Q: Which surface of the target does this binder cover? The target is an acyl carrier protein from an unclassified Pseudomonas, and the design is a 94-residue minibinder.

Target sequence: MNSSVTERCVETEVIRLLSGYFSTVPRSLSGNSRLVEDLNFDSVDLVEVVMLVEGVFKVELSADEIERWRFVSDIVGLVMAKEKD

Starting binder: PRTFRVWIIIPNGEVDVIEVEIEEFEPEEEAENEEERRRRIAYLVLLTLRRIKDYLARRFGIEEFRPFEIERLPDGSIIVHMRDENGTITVYIN

In silico complex, binder last:
């Protein structure tokens, strides 16, 4: 229960960050949106997303974790796993 | 590990070069599709920026910077254009 509610809160924050930071992101953004295939993020966008997420959520993401990013929900899951620092 | 030569051009025109060792990454040339290629380029850039972060701060006083453009040249070199409070920083990864 609490983790499901917390996950939706983090997802909402991630979506808000992406929508507000990247002017090219569609407003229909969801956790199922693919970063590259649906949102057309190029390499600089991916770099900026990592830096933004690390700065806002105060987390440090490993290279292996970032390499596997495909969906917005992947970002959400990583943030939740890391918020114990 | 693979060694990259990284050229750093800061807003005042000063140029420096350092060597950066980066462990275990999959080159963008081996990507199966464009989406994977974009991720691998982003990954290399992130690792490079993390490796040079302390150097930029200590050598040039640059503590906050944000990339805004990445170019991949035909020879496989990567150019990262970044903003800092004083202007544009260019990082050339070869």
């Amino acid at each position: 229960m609490n983790s499901s509610v917390t996950e939706r809160c983090v997802e909402t924050e991630v979506i808000r960050l992406l929508s507000g930071y990247f002017s090219t992101v569609p407003r229909s953004l969801s956790g199922n949106s693919r970063l590259v295939e649906d949102l057309n993020f190029d390499s600089v966008d991916l770099v900026e997303v990592v830096m933004l997420v690390e700065g806002v959520f105060k987390v440090e993401l490993s290279a292996d974790e970032i390499e596997r990013w495909r969906f917005v929900s992947d970002i959400v899951g990583l943030v939740m796993a890391k918020e114990k620092d | 590990p693979r060694t990259f030569r990284v050229w750093i051009i800061i807003p005042n025109g000063e140029v420096d070069v350092i060597e950066v060792e980066i462990e275990e990454f999959e080159p963008e040339e081996e990507a199966e599709n464009e989406e994977e290629r974009r991720r691998r380029i982003a990954y290399l850039v992130l690792l490079t920026l993390r490796r040079i972060k302390d150097y930029l701060a200590r050598r040039f006083g640059i503590e906050e910077f944000r990339p805004f453009e990445i170019e991949r040249l035909p020879d496989g070199s990567i150019i990262v254009h970044m903003r800092d409070e004083n202007g544009t920083i260019t990082v050339y990864i070869n």

A: It covers a largely helical patch where the target's hydrophobic Val44, Leu46, Val47, Val50, Met51 and Ile66 lie among acidic residues such as Glu37, Glu54 and Glu67. The binder's first helix supplies most contacts, helped by a loop and the third strand. All structures and effects described here are computed predictions, not measurements.

Q: Binder Glu35, in the first helix, rests against target Val36 and Glu37. Is Glu35His positive, negative or null for affinity?

A: Positive, the prediction says. His35 keeps target Val36 and reaches Arg70, while binder Arg39 trades a hydrogen bond to the target's Trp69 backbone for contact with Glu67. Removing a negative charge beside target Glu37 probably relieves repulsion. This mutant becomes the parent sequence, on which further mutations are made.

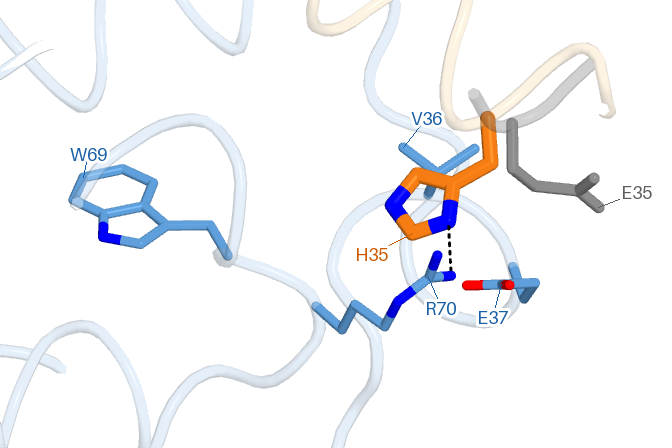
Glu35His with target Val36, Glu37, Trp69 and Arg70, showing the old side chain in gray, the new in orange and target residues in blue. Here and below, any dashes link polar atoms that lie close in one sampled model; the discussion ignores those that don't recur across predictions.

Q: Binder Arg38 hydrogen-bonds with target Asn40, Phe41 and Ser43, and binder Ala42 lies against target Ser43 and Leu46. Is Arg38Ser/Ala42Arg stronger or weaker?

A: Far weaker in the prediction, with no reliable placement on the target. Serine may be too short to replace arginine, or arginine too bulky for alanine's space, but the two effects cannot be separated.

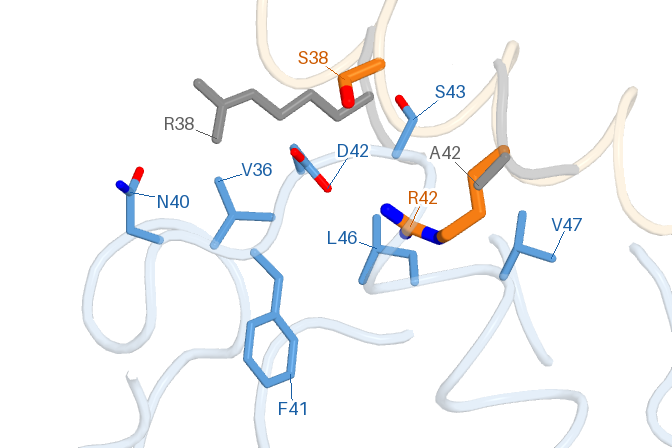
Arg38Ser/Ala42Arg overlaid on the parent's pose, with target Asn40, Phe41, Ser43 and Leu46.

Q: Binder Ile18, in the second strand, has no lasting target contact, while binder Arg39 touches target Glu67 and bonds to its backbone. Where does Ile18Val/Arg39Met belong: stronger binder, weaker binder or no change?

A: Stronger binder, as modelled. Met39 settles against target Leu46 and Ile66, whose hydrocarbon side chains plausibly suit a flexible, uncharged partner. A contribution from Val18 cannot be excluded, and both mutations join the parent sequence.

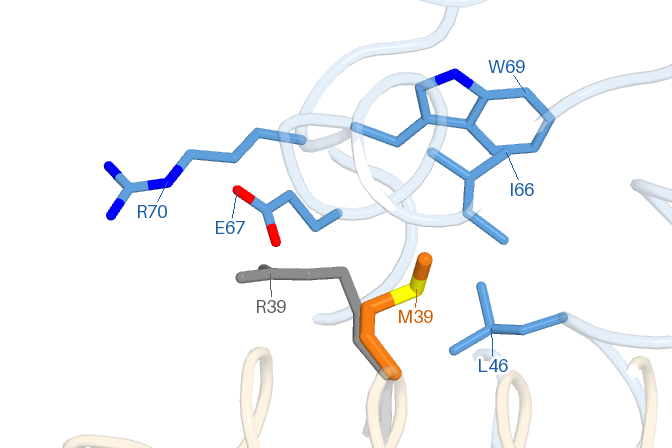
Arg39Met with target Leu46, Ile66 and Glu67.

Q: Binder Leu46 sits against target Val50, and the binder's loop residue Phe65 grazes target Met51. Is Leu46Glu/Phe65Gln worth making?

A: Probably not; binding is predicted to fall sharply. No dependable bound arrangement emerges. Both mutations make hydrophobic side chains polar, and burying glutamate's charge against a valine would likely be costly.

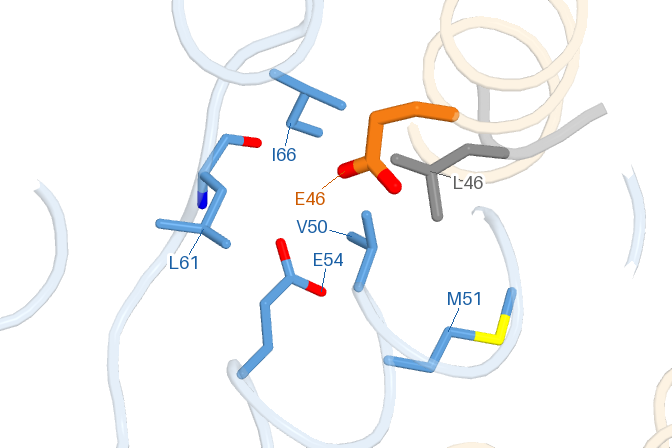
Leu46Glu with target Val50, Met51, Glu54 and Ile66.

Q: Binder Ala42 touches target Ser43, and binder Leu46, a helical turn along, touches target Val50. Does Ala42Leu/Leu46Phe favour or disfavour complex formation?

A: It is predicted to disfavour it strongly, leaving the binder's position uncertain. Both replacements are hydrophobic but larger, so the helix may no longer have room to lie close to the target.

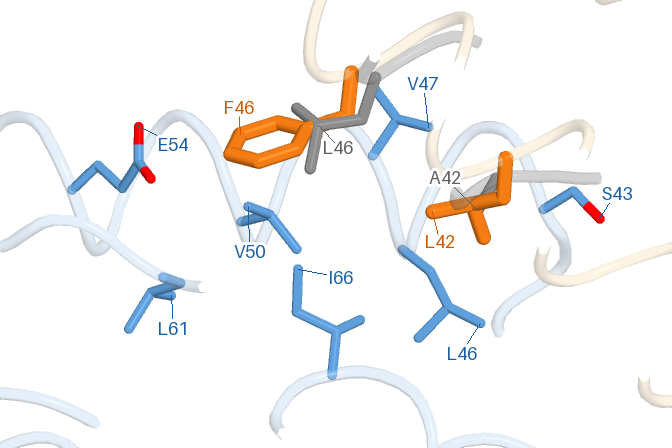
Ala42Leu/Leu46Phe with target Ser43, Leu46, Val47 and Val50.

Q: The binder's loop residue Pro67 meets target Val44 and Met51, and its neighbour Phe68 only brushes that valine. How does Pro67Met/Phe68Met rate for affinity?

A: Negative, by the prediction. Met67 contacts target Val47 and Glu48, with a backbone hydrogen bond to the latter, but binder Arg66 loses its hold on target Tyr21. Two flexible methionines may support the local shape less well than the rings they replace.

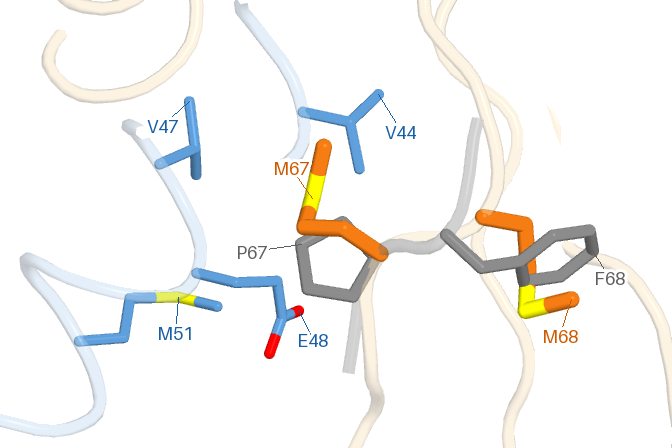
Pro67Met/Phe68Met with target Val44, Val47, Glu48 and Met51.

Q: Binder Tyr43 leans on target Ala63. Binder Arg50 forms a salt bridge with target Glu54 and a hydrogen bond to the Leu61 backbone. Stronger or weaker for Tyr43Phe/Arg50Leu?

A: Much weaker is the expectation, and the complex is too uncertain to read contacts from. Leucine can make neither of arginine's polar interactions, which is a likely cause, although tyrosine's hydroxyl disappears at the same time.

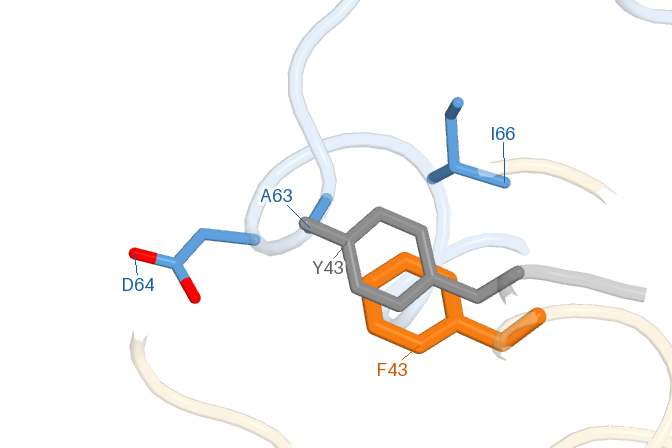
Tyr43Phe with target Ala63, Asp64 and Ile66.

Q: Leu46Val/Pro67Arg changes the binder's leucine on target Val50 and its proline on target Val44 and Met51. Would you class it as stronger, weaker or unchanged?

A: A far weaker binder, as computed, with no convincing way to dock. Valine is shorter than leucine and less suited to a helix, while arginine removes proline's constraint on the loop. Either could be responsible.

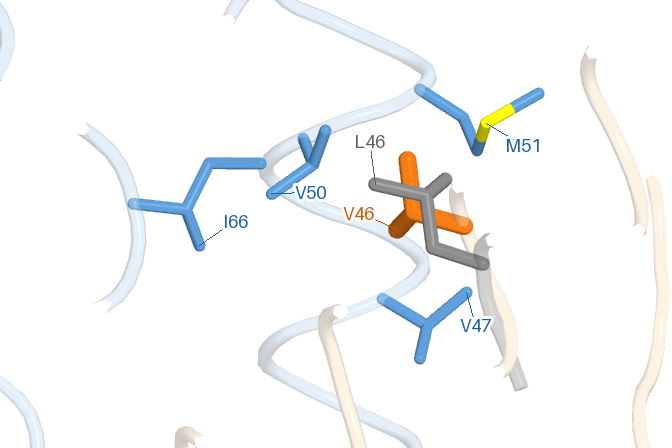
Leu46Val with target Val47, Val50, Met51 and Ile66.

Q: What about Ala42Gly/Leu46Ala, at the binder positions touching target Ser43 and Val50? Is it worthwhile?

A: Probably not, as a drop in binding is predicted. Gly42 only skims the target, Ala46 touches target Val47 and Val50, and binder Arg38 loses its bond to the target's Phe41 backbone. The smaller residues probably fill the interface less well, and glycine may loosen the helix.

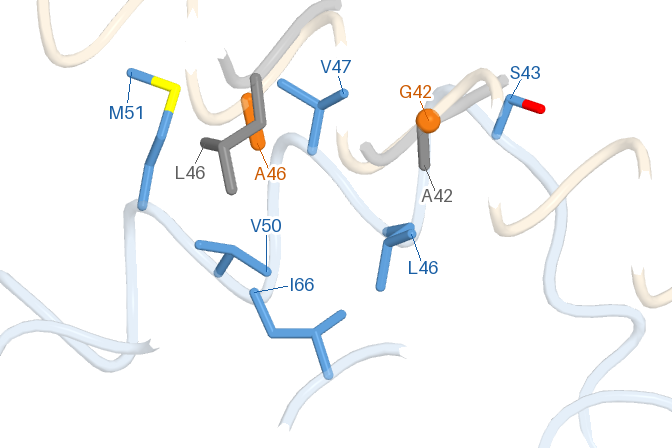
Ala42Gly/Leu46Ala with target Ser43, Leu46, Val47 and Val50.

Q: Binder Glu69, in the third strand, just reaches target Val44, where binder Pro67 also rests. Is association favoured or disfavoured by Pro67Arg/Glu69Tyr?

A: Heavily disfavoured in the modelling, which yields no trustworthy complex. Both mutants containing Pro67Arg behave this way, suggesting that arginine fits poorly by this hydrophobic surface, though neither tests it alone.

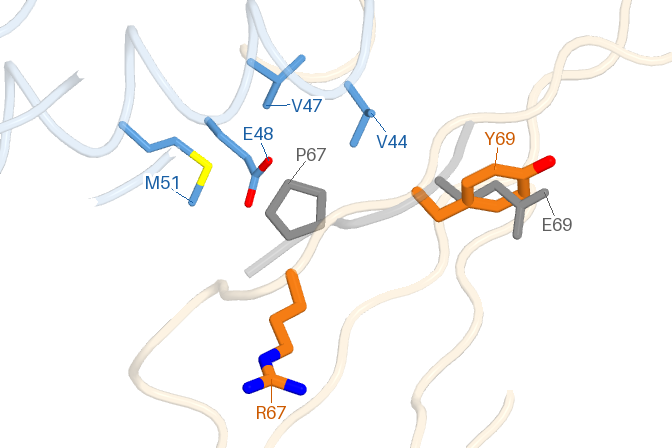
Pro67Arg/Glu69Tyr overlaid on the parent's pose, with target Val44, Val47, Glu48 and Met51.

Q: Binder Phe68 makes only glancing contact with target Val44. Is Phe68Arg alone positive, negative or null?

A: Strongly negative for predicted affinity. Arg68 touches that valine just as lightly, so direct contact does not explain it. Elsewhere, binder His35 loses target Trp69 and Arg70, and binder Arg38 loses target Val36. Perhaps the phenylalanine supports the fold that positions the helix.

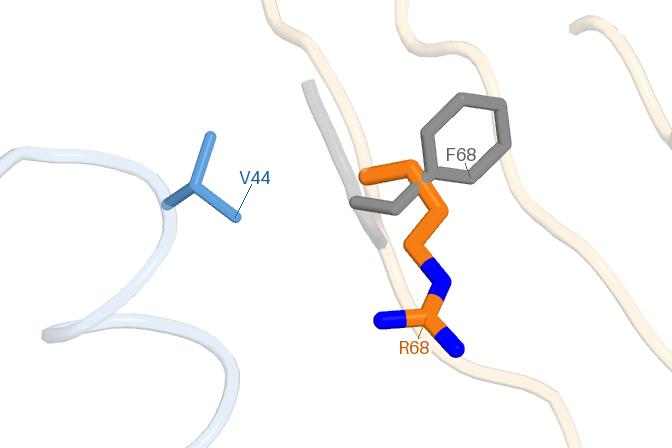
Phe68Arg with target Val44.

Q: Binder Ile10, in the first strand, makes no consistent target contact, and binder Tyr43 touches target Ala63. Which word fits Ile10Ser/Tyr43Leu, stronger or weaker?

A: Stronger, and by a large predicted margin. Leu43 contacts target Ala63, Ile66 and Glu67, and binder Leu47 now reaches target Ala63 too. Leucine may nestle against this target helix better than the larger ring does, though Ser10's share is unknown. Both mutations enter the parent sequence.

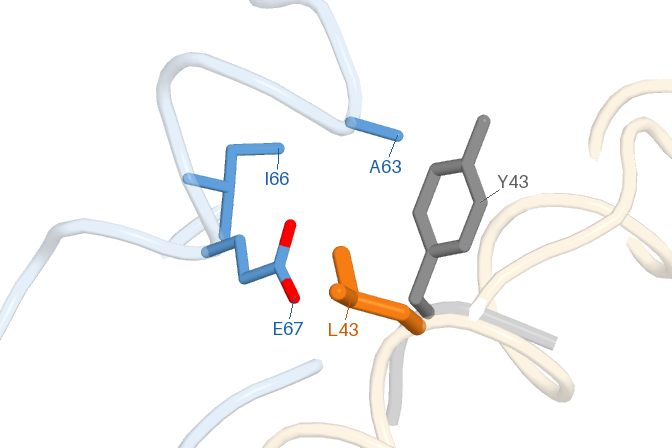
Tyr43Leu with target Ala63, Ile66 and Glu67.

Q: Binder Pro11 lies in a loop without a regular target partner, and binder Glu69 grazes target Val44. Does Pro11Ala/Glu69Arg go under stronger, weaker or no change?

A: No real change is predicted, so the parent sequence stays. Arg69 also only grazes the valine, which suggests that the sign of the charge here matters little.

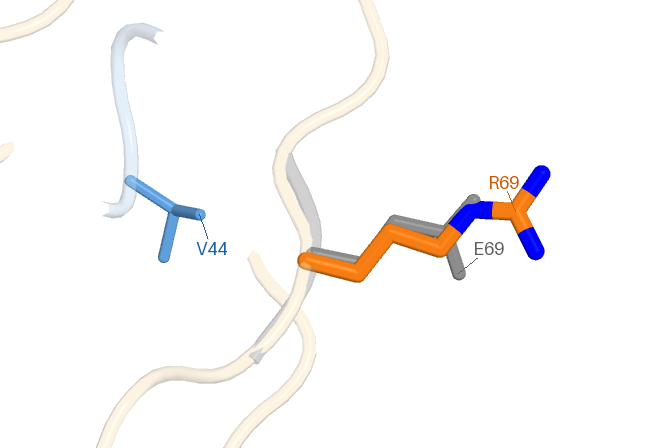
Glu69Arg with target Val44.

Q: Binder Pro67 currently rests on target Val44. Is Pro67Val worth a try?

A: Probably not; binding is expected to weaken. Val67 keeps that contact and adds packing and a backbone hydrogen bond with target Glu48, but binder His35, Arg38 and Ile41 lose contacts. Proline's rigidity may help the loop and helix engage the target together.

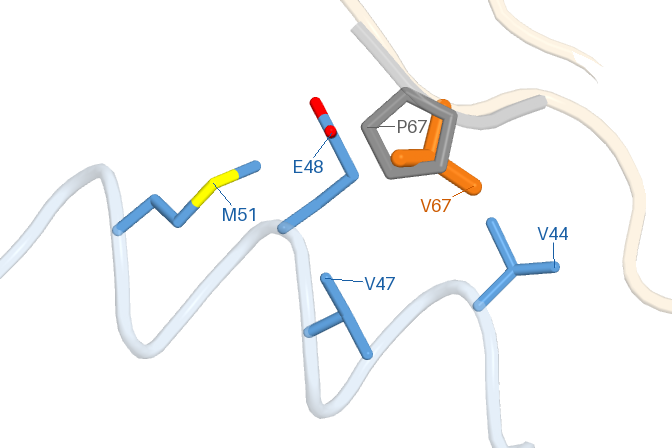
Pro67Val with target Val44, Val47, Glu48 and Met51.

Q: Binder Arg72, in the third strand, has no persistent contact with the target. Does Arg72Gln favour or disfavour the complex?

A: Neither; predicted binding is about equal, and the mutation is not kept. Gln72 does not engage the target either, which probably explains why losing the charge matters so little.

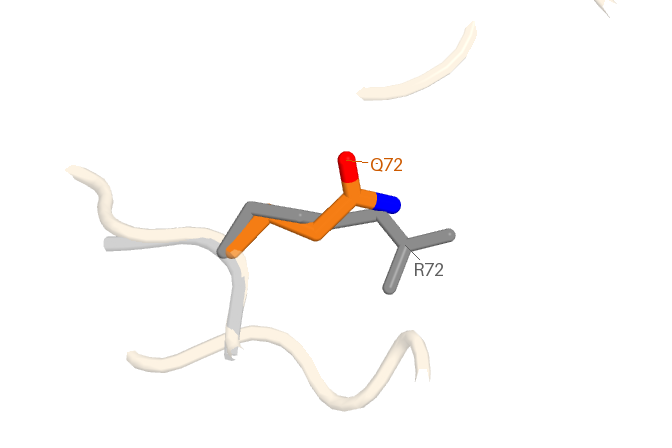
Arg72Gln, with no target residue near enough to draw.

Q: Binder Phe60 is in the first helix but has no stable target contact. How would you rate Phe60Leu?

A: Null, going by the prediction. Leu60 also stays off the interface, and although binder Pro67 loses its packing against target Val44, that shift appears to be tolerated. The parent sequence is unchanged.

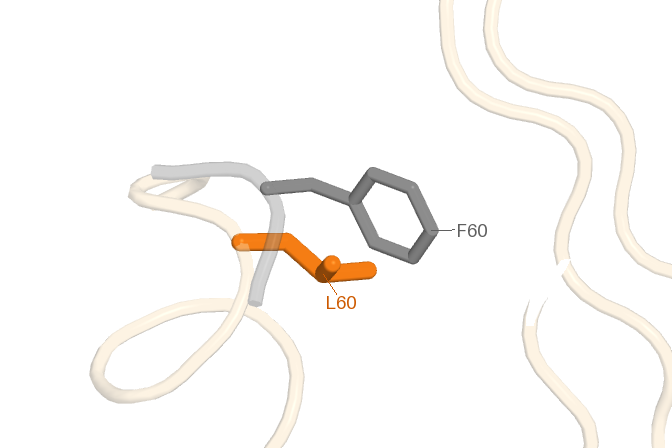
Phe60Leu, with no target residue within drawing range.

Q: The binder's loop residue Pro27 lacks a steady target partner, while its Leu46 meets target Val50. Is Pro27Ala/Leu46Ala stronger or weaker?

A: Weaker, as modelled. Ala46 touches target Val47 and Val50, but binder His35 loses target Trp69 and Arg70, and binder Arg38 loses target Val36. The helix may shift to accommodate the smaller side chain. That fits the earlier Leu46Ala mutant, although both carry a second mutation.

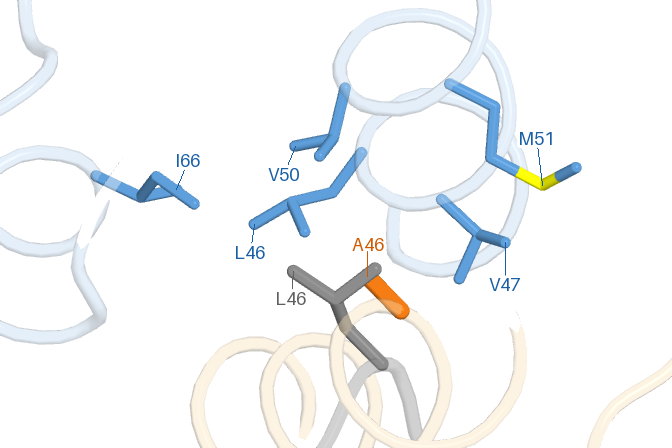
Leu46Ala with target Leu46, Val47, Val50 and Ile66.

Q: Glu69Ile replaces the binder glutamate that brushes target Val44. Stronger binder, weaker binder or no change?

A: Weaker binder, the prediction says. Ile69 still hardly reaches the valine, while binder Pro67 gains target Val47 and binder Arg38 loses target Asp42. These contacts offer no clear explanation.

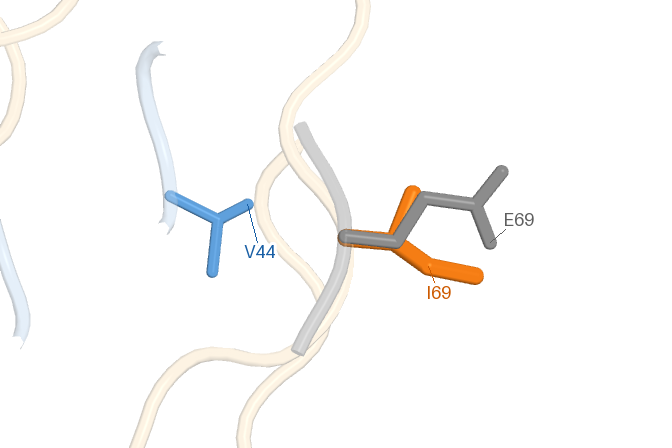
Glu69Ile with target Val44.

Q: Which design comes out best overall?

A: The one carrying Ile10Ser/Ile18Val/Glu35His/Arg39Met/Tyr43Leu. It is predicted to bind far better than the starting design, and its interface is modelled with confidence.

Its sequence: PRTFRVWIISPNGEVDVVEVEIEEFEPEEEAENEHERRMRIALLVLLTLRRIKDYLARRFGIEEFRPFEIERLPDGSIIVHMRDENGTITVYIN

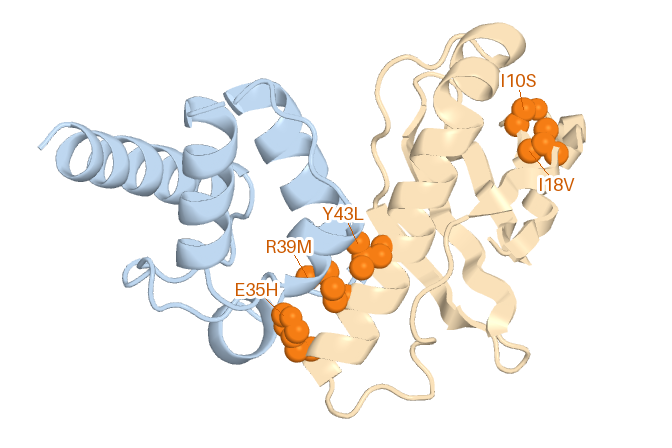
The whole final complex, with the target pale blue, the binder pale orange and side chains that differ from the start as orange spheres.

Q: What does this target want from a binder?

A: The predictions favour a helix with a closely fitted hydrophobic face. Binder Met39 and Leu43 cover target Leu46, Ala63 and Ile66, with a small alanine at binder position 42 and a leucine at 46 facing target Val50. Polar residues flank that face: binder His35 replaces an acid near target Glu37, binder Arg38 bonds with target Phe41 and Ser43, and binder Arg50 pairs with target Glu54. Beside the helix, binder Pro67 and Ile70 cover target Val44.

Much of this evidence comes from paired mutations, so individual roles remain inferences. Within that limit, the predictions favour keeping both binder arginines, Pro67 and Phe68, and avoiding isoleucine at 69 or any added charge or change of size at 42 and 46.